Engineer: How does the starting nanobody sit on its target, the cyclophilin-type domain of Emericella nidulans peptidyl-prolyl cis-trans isomerase-like 2?

Target: QKGYARISTTSGDINLELHTEYAPKAVWNFIKLAKKGYYKDVTFHRNIKGFMIQGGDPTGTGRGGESIWGKYFNDEFEGPLKHDSRGTLSMANKGKNTNSSQFFIAYRALPHLNLKHTIFGHVIDDPTPSSPTLNKLETHPVNPTTNRPTPDIRIVDVTI

Starting binder: QVQLQESGGGLVQAGGSLRLSCTTSGFIDYIDVLSWFRQAPGEEREFVGAILGFSGETYYADSVKGRFTISRDNAKNTFYLQMNSLKTEDTAVYYCAARVVFVTKQKPDEYWGQGTQVTVSS

Folding the sequences together gives this model.
């Protein structure tokens, strides 16, 4: 069963296919956090050209965020998914089995992250192309020391 | 972790050319920035230039623009500083540095080479 979401950002919309079959806990977490408004007005606190954009921490520091269960949850690596292309949606973490609320979207293939970060979705162009938004995000100015977008890029809302 | 080793330093006449090499090993897929810095005796360490690890874009300090060029050979895990039209003011110990980023932590790790001496005589 495929799930779908849209992240509306201050730089445009990102349409997502969620990989419910292969990462059910990560997908459920994302959907439930989105429905309760957890991601509303949350920044993408790190944006690294050619690598990825990271967000989903309501504190905006990169050190915060909680799962829908209020505790870390386990990695989901049983399926065939790999960080093999631009637009891979994956969980950020602090090591093995420390998933909470933070996620990233890859700007390129990142095979060194396979079996280290749970892939739970992918950027799609339906109903509208997401590539223009990804390109705007990737080229958005950042603080060169911290990679924090300047000005901030915010999630306006996440709709399921 | 990342290890860095500079080579190619030496003595050169003003107006001459020299190419420095920096060989990288370890977690090279995580390198966000590869940089050259230099430090003359009694001076603070000065940024010379950088190449972004993921995009390949290059940046240079104003004092070296047009004279220095950074390039990279990914097959050899080596990046270079080509120094042309050298001036006595370019005399310094040159260091390569790597900034390493992870999804798992906010603060980048920094790694430095041991340095290689460049001496430009008049």
């Amino acid at each position: 069963q495929k799930g779908y979401a849209r992240i509306s950002t201050t730089s445009g919309d990102i349409n997502l296919e969620l990989h419910t079959e292969y990462a059910p806990k990560a997908v459920w977490n994302f959907i439930k956090l989105a429905k309760k408004g957890y991601y509303k007005d949350v920044t993408f606190h790190r944006n690294i050209k050619g690598f990825m954009i990271q967000g989903g921490d309501p504190t905006g520091t990169g050190r915060g965020g909680e799962s829908i269960w209020g505790k870390y949850f386990n990695d989901e690596f049983e399926g065939p998914l790999k960080h093999d292309s631009r637009g891979t949606l994956s969980m950020a973490n602090k090591g093995k089995n420390t998933n909470s609320s933070q996620f990233f979207i890859a700007y390129r293939a990142l095979p060194h992250l396979n079996l280290k970060h749970t892939i739970f979705g992918h950027v799609i162009d339906d109903p509208t192309p997401s590539s223009p938004t990804l390109n705007k995000l990737e080229t958005h100015p950042v603080n060169p020391t911290t990679n924090r977008p300047t000005p901030d890029i915010r999630i306006v809302d996440v709709t399921i | 972790q990342v290890q860095l080793q500079e080579s190619g330093g030496g003595l050169v006449q003003a107006g001459g050319s020299l190419r420095l090499s920096c060989t990288t090993s370890g977690f090279i897929d995580y390198i966000d920035v590869l940089s050259w810095f230099r430090q003359a005796p009694g001076e603070e360490r000065e940024f010379v230039g950088a190449i972004l690890g993921f995009s390949g874009e290059t940046y240079y300090a104003d004092s070296v623009k047009g004279r220095f060029t950074i390039s990279r050979d990914n097959a050899k895990n080596t990046f270079y500083l080509q120094m042309n039209s050298l001036k006595t003011e370019d005399t310094a110990v040159y260091y390569c540095a790597a900034r390493v980023v992870f999804v798992t932590k906010q603060k980048p790790d920094e790694y430095w080479g041991q340095g290689t001496q460049v001496t430009v005589s008049s």

Analyst: All structures and binding changes here are computed, not measured. Numbering is sequential along each chain, with no antibody scheme.

In CDR3, Val101 rests on target Ile48 and Phe51, Val103 nestles among target Ala92, Phe104 and His117, and Phe102 and Lys105 make backbone hydrogen bonds to target Arg46. In CDR1, Asp29 and Tyr30 lie against target His112. In CDR2, Phe54 covers target Ile48, Gly50 and Phe51.

Engineer: Which binds more tightly, the start or a variant with L52R, F54D and T104S?

Analyst: The variant is predicted to, and becomes the current lead. Arg52 grazes target Pro144, whereas leucine had no stable contact. Asp54 lies against target Lys49, giving up phenylalanine's hydrophobic patch, and Ser104 keeps threonine's contact with target Lys94. No single edit can take the credit.

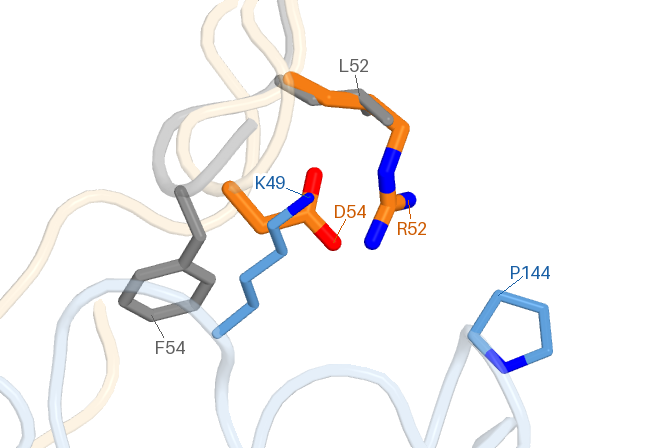
F54D and L52R near target Lys49 and Pro144, with the old binder overlaid on the new pose, old side chains gray, new ones orange and target residues blue. Throughout, dashed lines are the polar contacts of just the one model drawn; only those that persist from model to model count as bonds in the text.

Engineer: Does F27M, in CDR1, make it a weaker binder?

Analyst: Yes, predicted binding is weaker, so Phe27 stays. Its ring brushes target Lys116, while methionine finds no lasting partner. The pose shifts, moving binder Tyr30 from target Ile48 and Phe51, its place in the current lead, to His112. Phe27 may help position the loop.

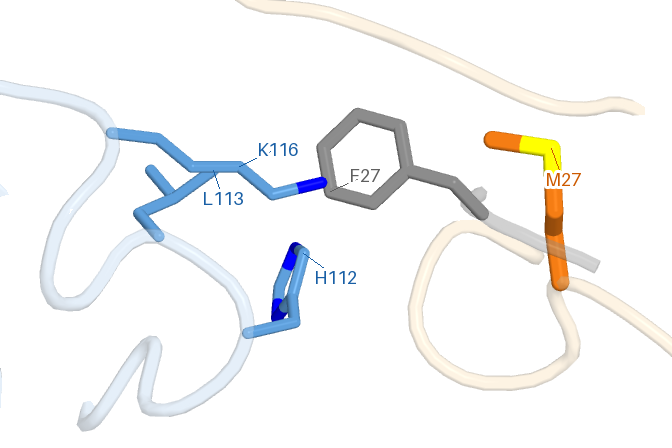
F27M near target His112, Leu113 and Lys116.

Engineer: With F27W, R52F and Q106L, is binding increased, decreased or unchanged?

Analyst: Decreased in the prediction, so the current lead stands. Neither new aromatic keeps its predecessor's light contact. In CDR3, Leu106 lies on target Gly62 and Arg63 without glutamine's hydrogen bonds to target Arg46 and Thr61. The pose shifts, and binder Tyr30 again leaves its patch.

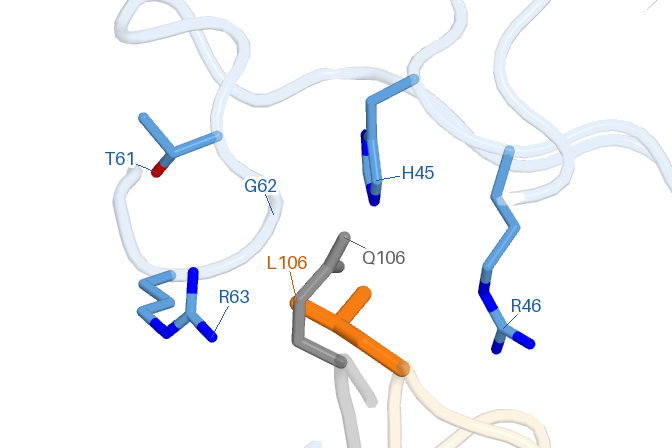
Q106L near target Arg46, Thr61, Gly62 and Arg63.

Engineer: Is Q106L alone affinity-enhancing, affinity-reducing or neutral?

Analyst: Neutral, as modelled, and it is not kept. Leucine makes the same trade of hydrogen bonds for packing, so those bonds seem replaceable. That suggests the previous loss involves F27W, R52F or both.

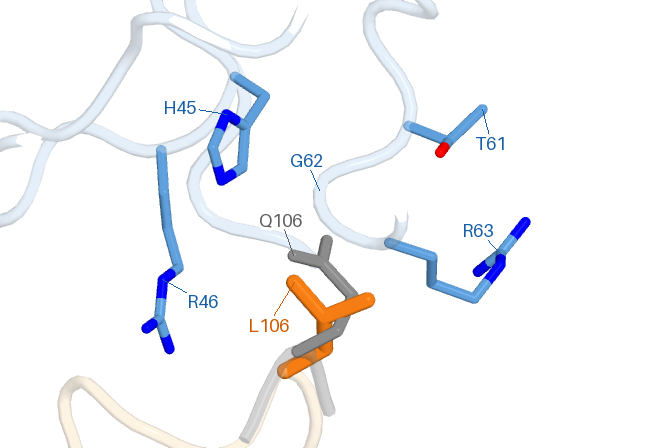
Q106L alone, with target His45, Arg46 and Thr61 to Arg63.

Engineer: Compare Y30N with the current lead: which binds more tightly?

Analyst: The current lead, by a large predicted margin. Tyr30 covers target Ile48 and Phe51 and hydrogen-bonds to the backbone of target Lys49. With asparagine, the binder cannot be placed reliably. A small polar side chain probably cannot replace the ring on that hydrophobic surface.

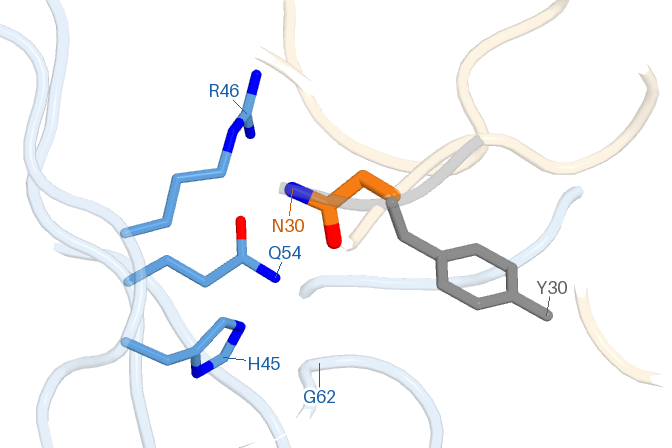
Y30N, with the old binder overlaid on the new pose and target His45, Arg46, Gln54 and Gly62 drawn.

Engineer: Do D54F, K105Y and K107D together weaken binding?

Analyst: Not weaker, just equivalent in the prediction, so none is kept. Phe54 regains target Ile48, Gly50 and Phe51. Tyr105 trades lysine's backbone bond to target Arg46 for contacts with Gly62, Arg63 and Lys94. Asp107 forms a salt bridge with target Arg63, where lysine had no partner. But the pose shifts and binder Tyr30 loses its patch, perhaps cancelling the gains.

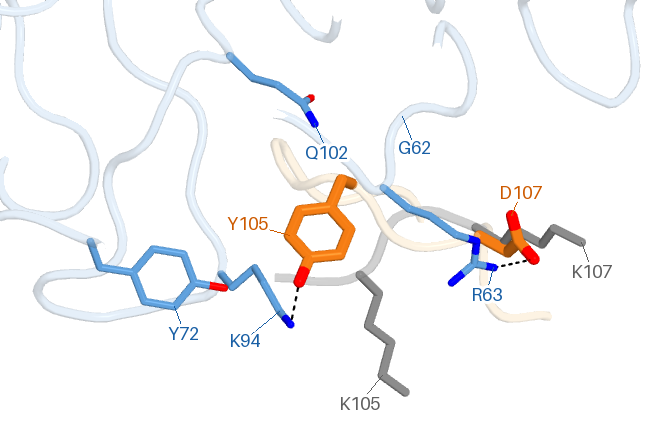
K105Y and K107D near target Gly62, Arg63 and Lys94, with the old binder overlaid on the new pose.

Engineer: Classify the effect of Q106S on binding: increased, decreased or unchanged?

Analyst: Greatly increased, by prediction, making this the current lead. Serine gives up glutamine's hydrogen bonds and only skims target Arg46 and Thr61 to Arg63, while binder Val101 gains packing against target Arg46. Since leucine brings no benefit here, small size may be what lets CDR3 settle.

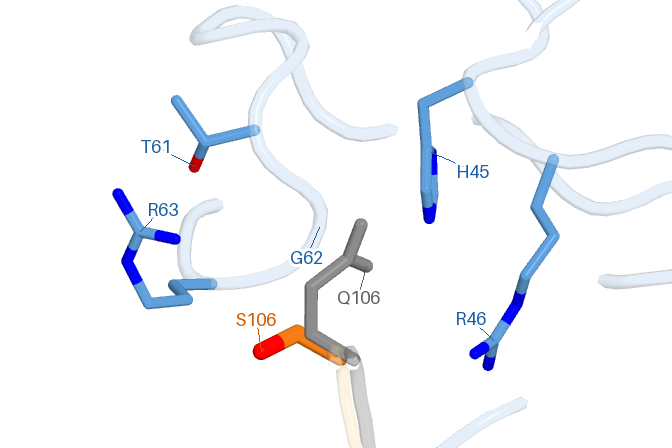
Q106S near target Arg46, Thr61, Gly62 and Arg63.

Engineer: Would you call F102Y affinity-enhancing, affinity-reducing or neutral?

Analyst: Affinity-enhancing, as computed, and it joins the current lead. Both residues make the same backbone hydrogen bond to target Arg46, so the contacts do not explain why the added hydroxyl helps.

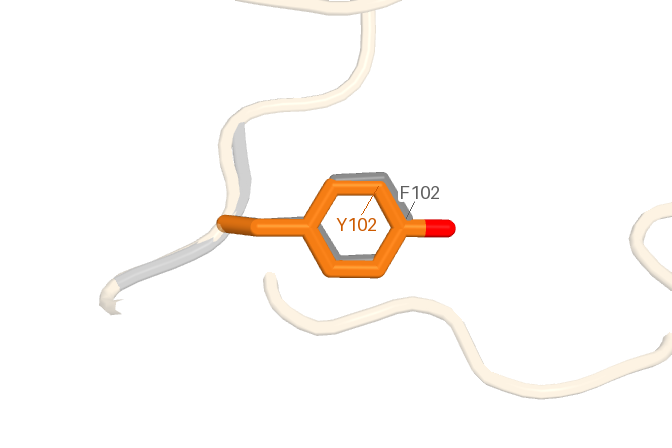
F102Y, with no target residue close enough to draw.

Engineer: Which binds more tightly, the current lead or a variant with D32T, S104L and S106Q?

Analyst: The current lead is expected to, by far. Its Asp32 hydrogen-bonds to target Asn147, while Ser104 and Ser106 rest on target Lys94 and Gly62. The variant has no dependable pose to compare. Restoring Gln106 undoes an earlier gain and plausibly contributes, but the edits are not separated.

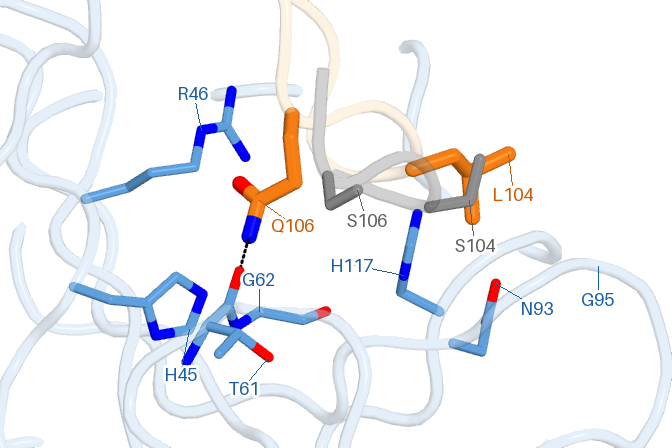
S106Q and S104L, with target Arg46, Gly62, Asn93 and Gly95 among the residues drawn.

Engineer: Can you tell me whether S104N gives a weaker binder?

Analyst: Yes, weaker as modelled, so serine stays. Asparagine keeps target Lys94 and also reaches Asn93, but binder Val103 loses its backbone hydrogen bond to target Gln54, and binder Ser106 leaves target Gly62. The extra bulk may unseat its neighbours.

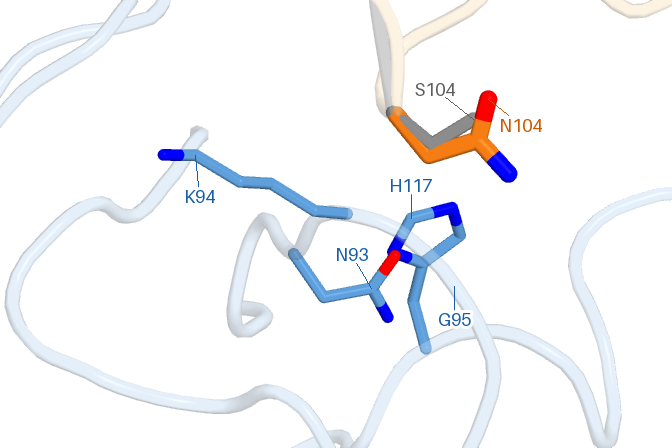
S104N near target Asn93, Lys94, Gly95 and His117.

Engineer: Do D29L, Y30F and D54F increase binding, decrease it or leave it unchanged?

Analyst: Predicted binding decreases sharply, and the variant is dropped. Asp29 has a backbone hydrogen bond to target His112, packing against Leu113 and a salt bridge to Lys116; leucine merely rests on His112. Phe30 also sits there, leaving target Ile48 and Phe51 to Phe54, whereas Asp54 only grazed target Lys49. Binder positions 30 and 54 appear to compete for one patch, though no edit is isolated.

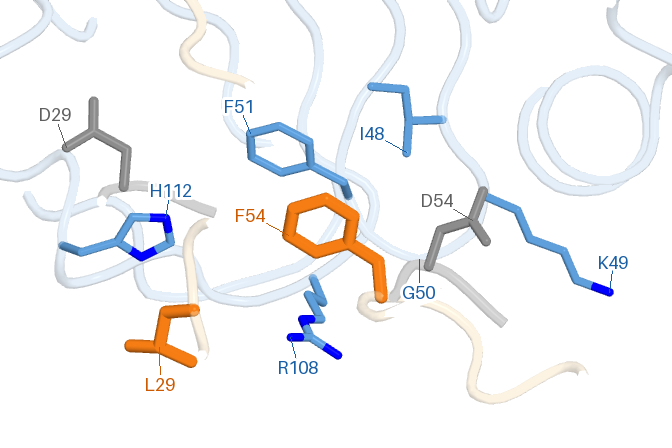
D54F and D29L near target Ile48, Phe51, Arg108 and His112, with the old binder overlaid on the new pose.

Engineer: Classify the variant with D29A, E57D and Y102F as affinity-enhancing, affinity-reducing or neutral.

Analyst: Strongly affinity-reducing in the prediction, so the current lead holds. No reliable pose emerges. Alanine cannot make Asp29's salt bridge, and Y102F reverses a gain, while Glu57 in CDR2 has no stable contact to lose. The first two seem likelier causes, but their shares are unknown.

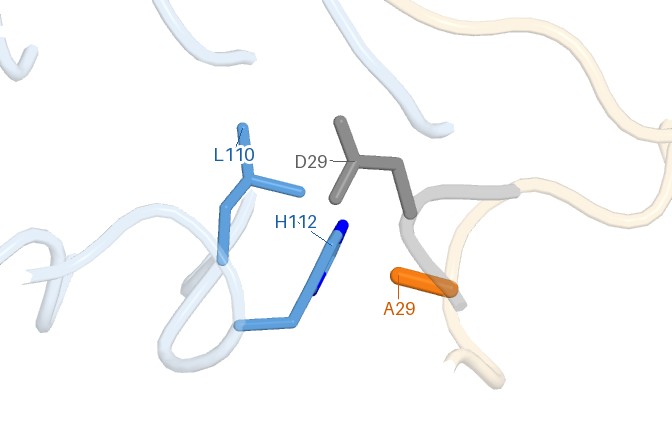
D29A near target Leu110 and His112, with the old binder overlaid on the new pose.

Engineer: Between Y102R and the current lead, which binds more tightly?

Analyst: The current lead, by a wide computed margin. Arginine keeps the backbone bond to target Arg46 but brings positive charge near target Lys116. Repulsion may explain why CDR1 contacts rearrange and hydrogen bonds to target Gln54, Pro144 and Asn147 disappear.

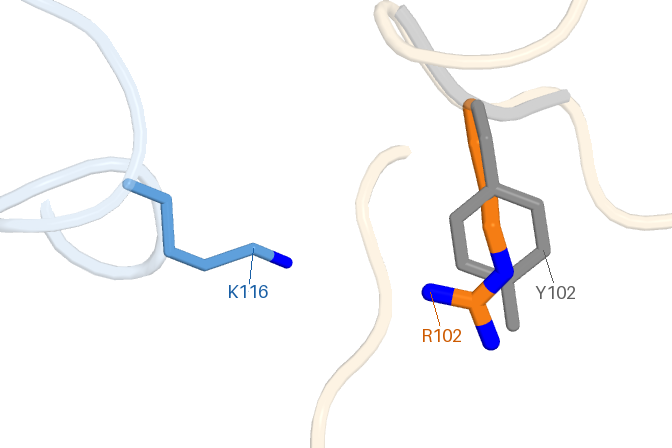
Y102R near target Lys116.

Engineer: Does Y30M weaken the binder?

Analyst: Yes, predicted binding is much weaker, so tyrosine stays. Tyr30 spans target Ile48 and Phe51, but methionine holds only Phe51. Binder Asp32 and Arg52 also lose their hydrogen bonds to target Asn147 and Pro144. Taken with Y30N, this suggests the site wants a broad ring, beyond hydrophobicity alone.

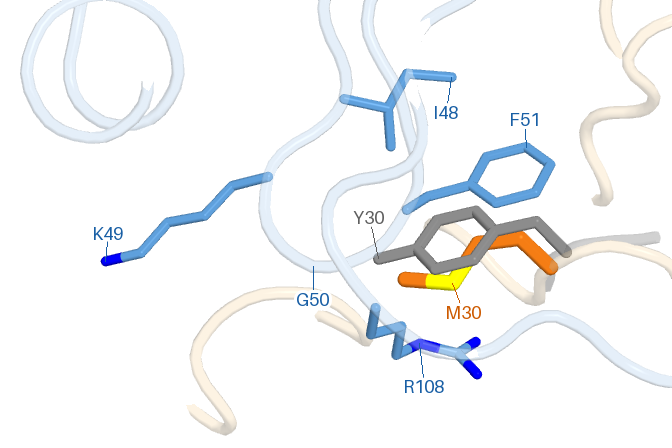
Y30M near target Ile48 to Phe51 and Arg108.

Engineer: With S104T, is binding increased, decreased or unchanged?

Analyst: Decreased, as modelled, so it is not kept. Threonine touches target Lys94 as serine does, but as with asparagine, binder Val103 loses its bond to target Gln54 and binder Ser106 leaves target Gly62. Even an added methyl seems to crowd the loop.

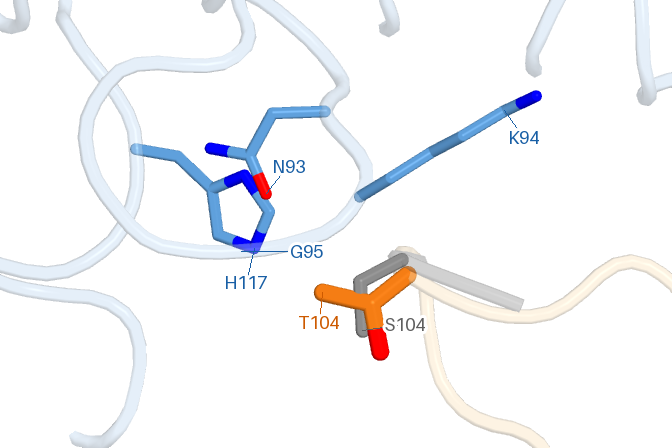
S104T near target Asn93, Lys94, Gly95 and His117.

Engineer: Which design is best overall?

Analyst: The one carrying L52R, F54D, F102Y, T104S and Q106S. It is predicted to bind far better than the start, with a confidently modelled interface.

Final binder: QVQLQESGGGLVQAGGSLRLSCTTSGFIDYIDVLSWFRQAPGEEREFVGAIRGDSGETYYADSVKGRFTISRDNAKNTFYLQMNSLKTEDTAVYYCAARVVYVSKSKPDEYWGQGTQVTVSS

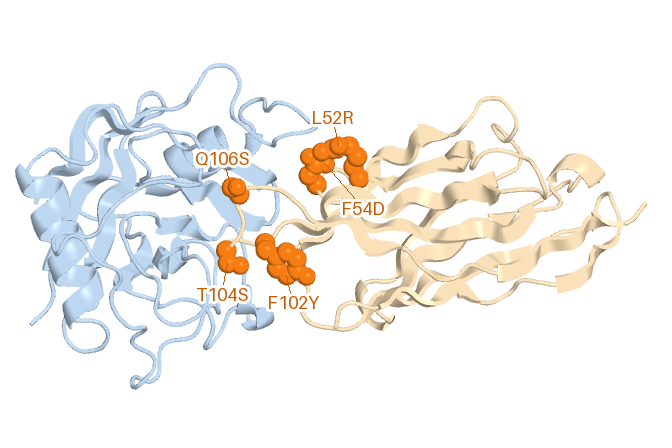
The final complex, with the target pale blue, the binder pale orange and side chains that differ from the start as orange spheres.

Engineer: What does this target want from a binder?

Analyst: The predictions favor a CDR3 with compact hydrophobic anchors: Val101 on target Arg46 and Ile48, and Val103 among target Phe51, Ala92, Phe104 and His117. Backbone hydrogen bonds tie this loop to target Arg46 and Gln54. Around those anchors, they favor tyrosine at binder position 102 and small serines at 104 and 106.

In CDR1, they favor keeping Phe27, with Tyr30's ring across target Ile48 and Phe51, acidic Asp29 beside target Lys116, and Asp32 bonded to target Asn147. Binder Arg52 and Arg99 add hydrogen bonds to the backbone of target Pro144.

They argue against positive charge at binder position 102, extra bulk at 104 or 106, and nonaromatic replacements for Tyr30. Phenylalanine at binder position 54 deserves caution, since it may compete for Tyr30's patch.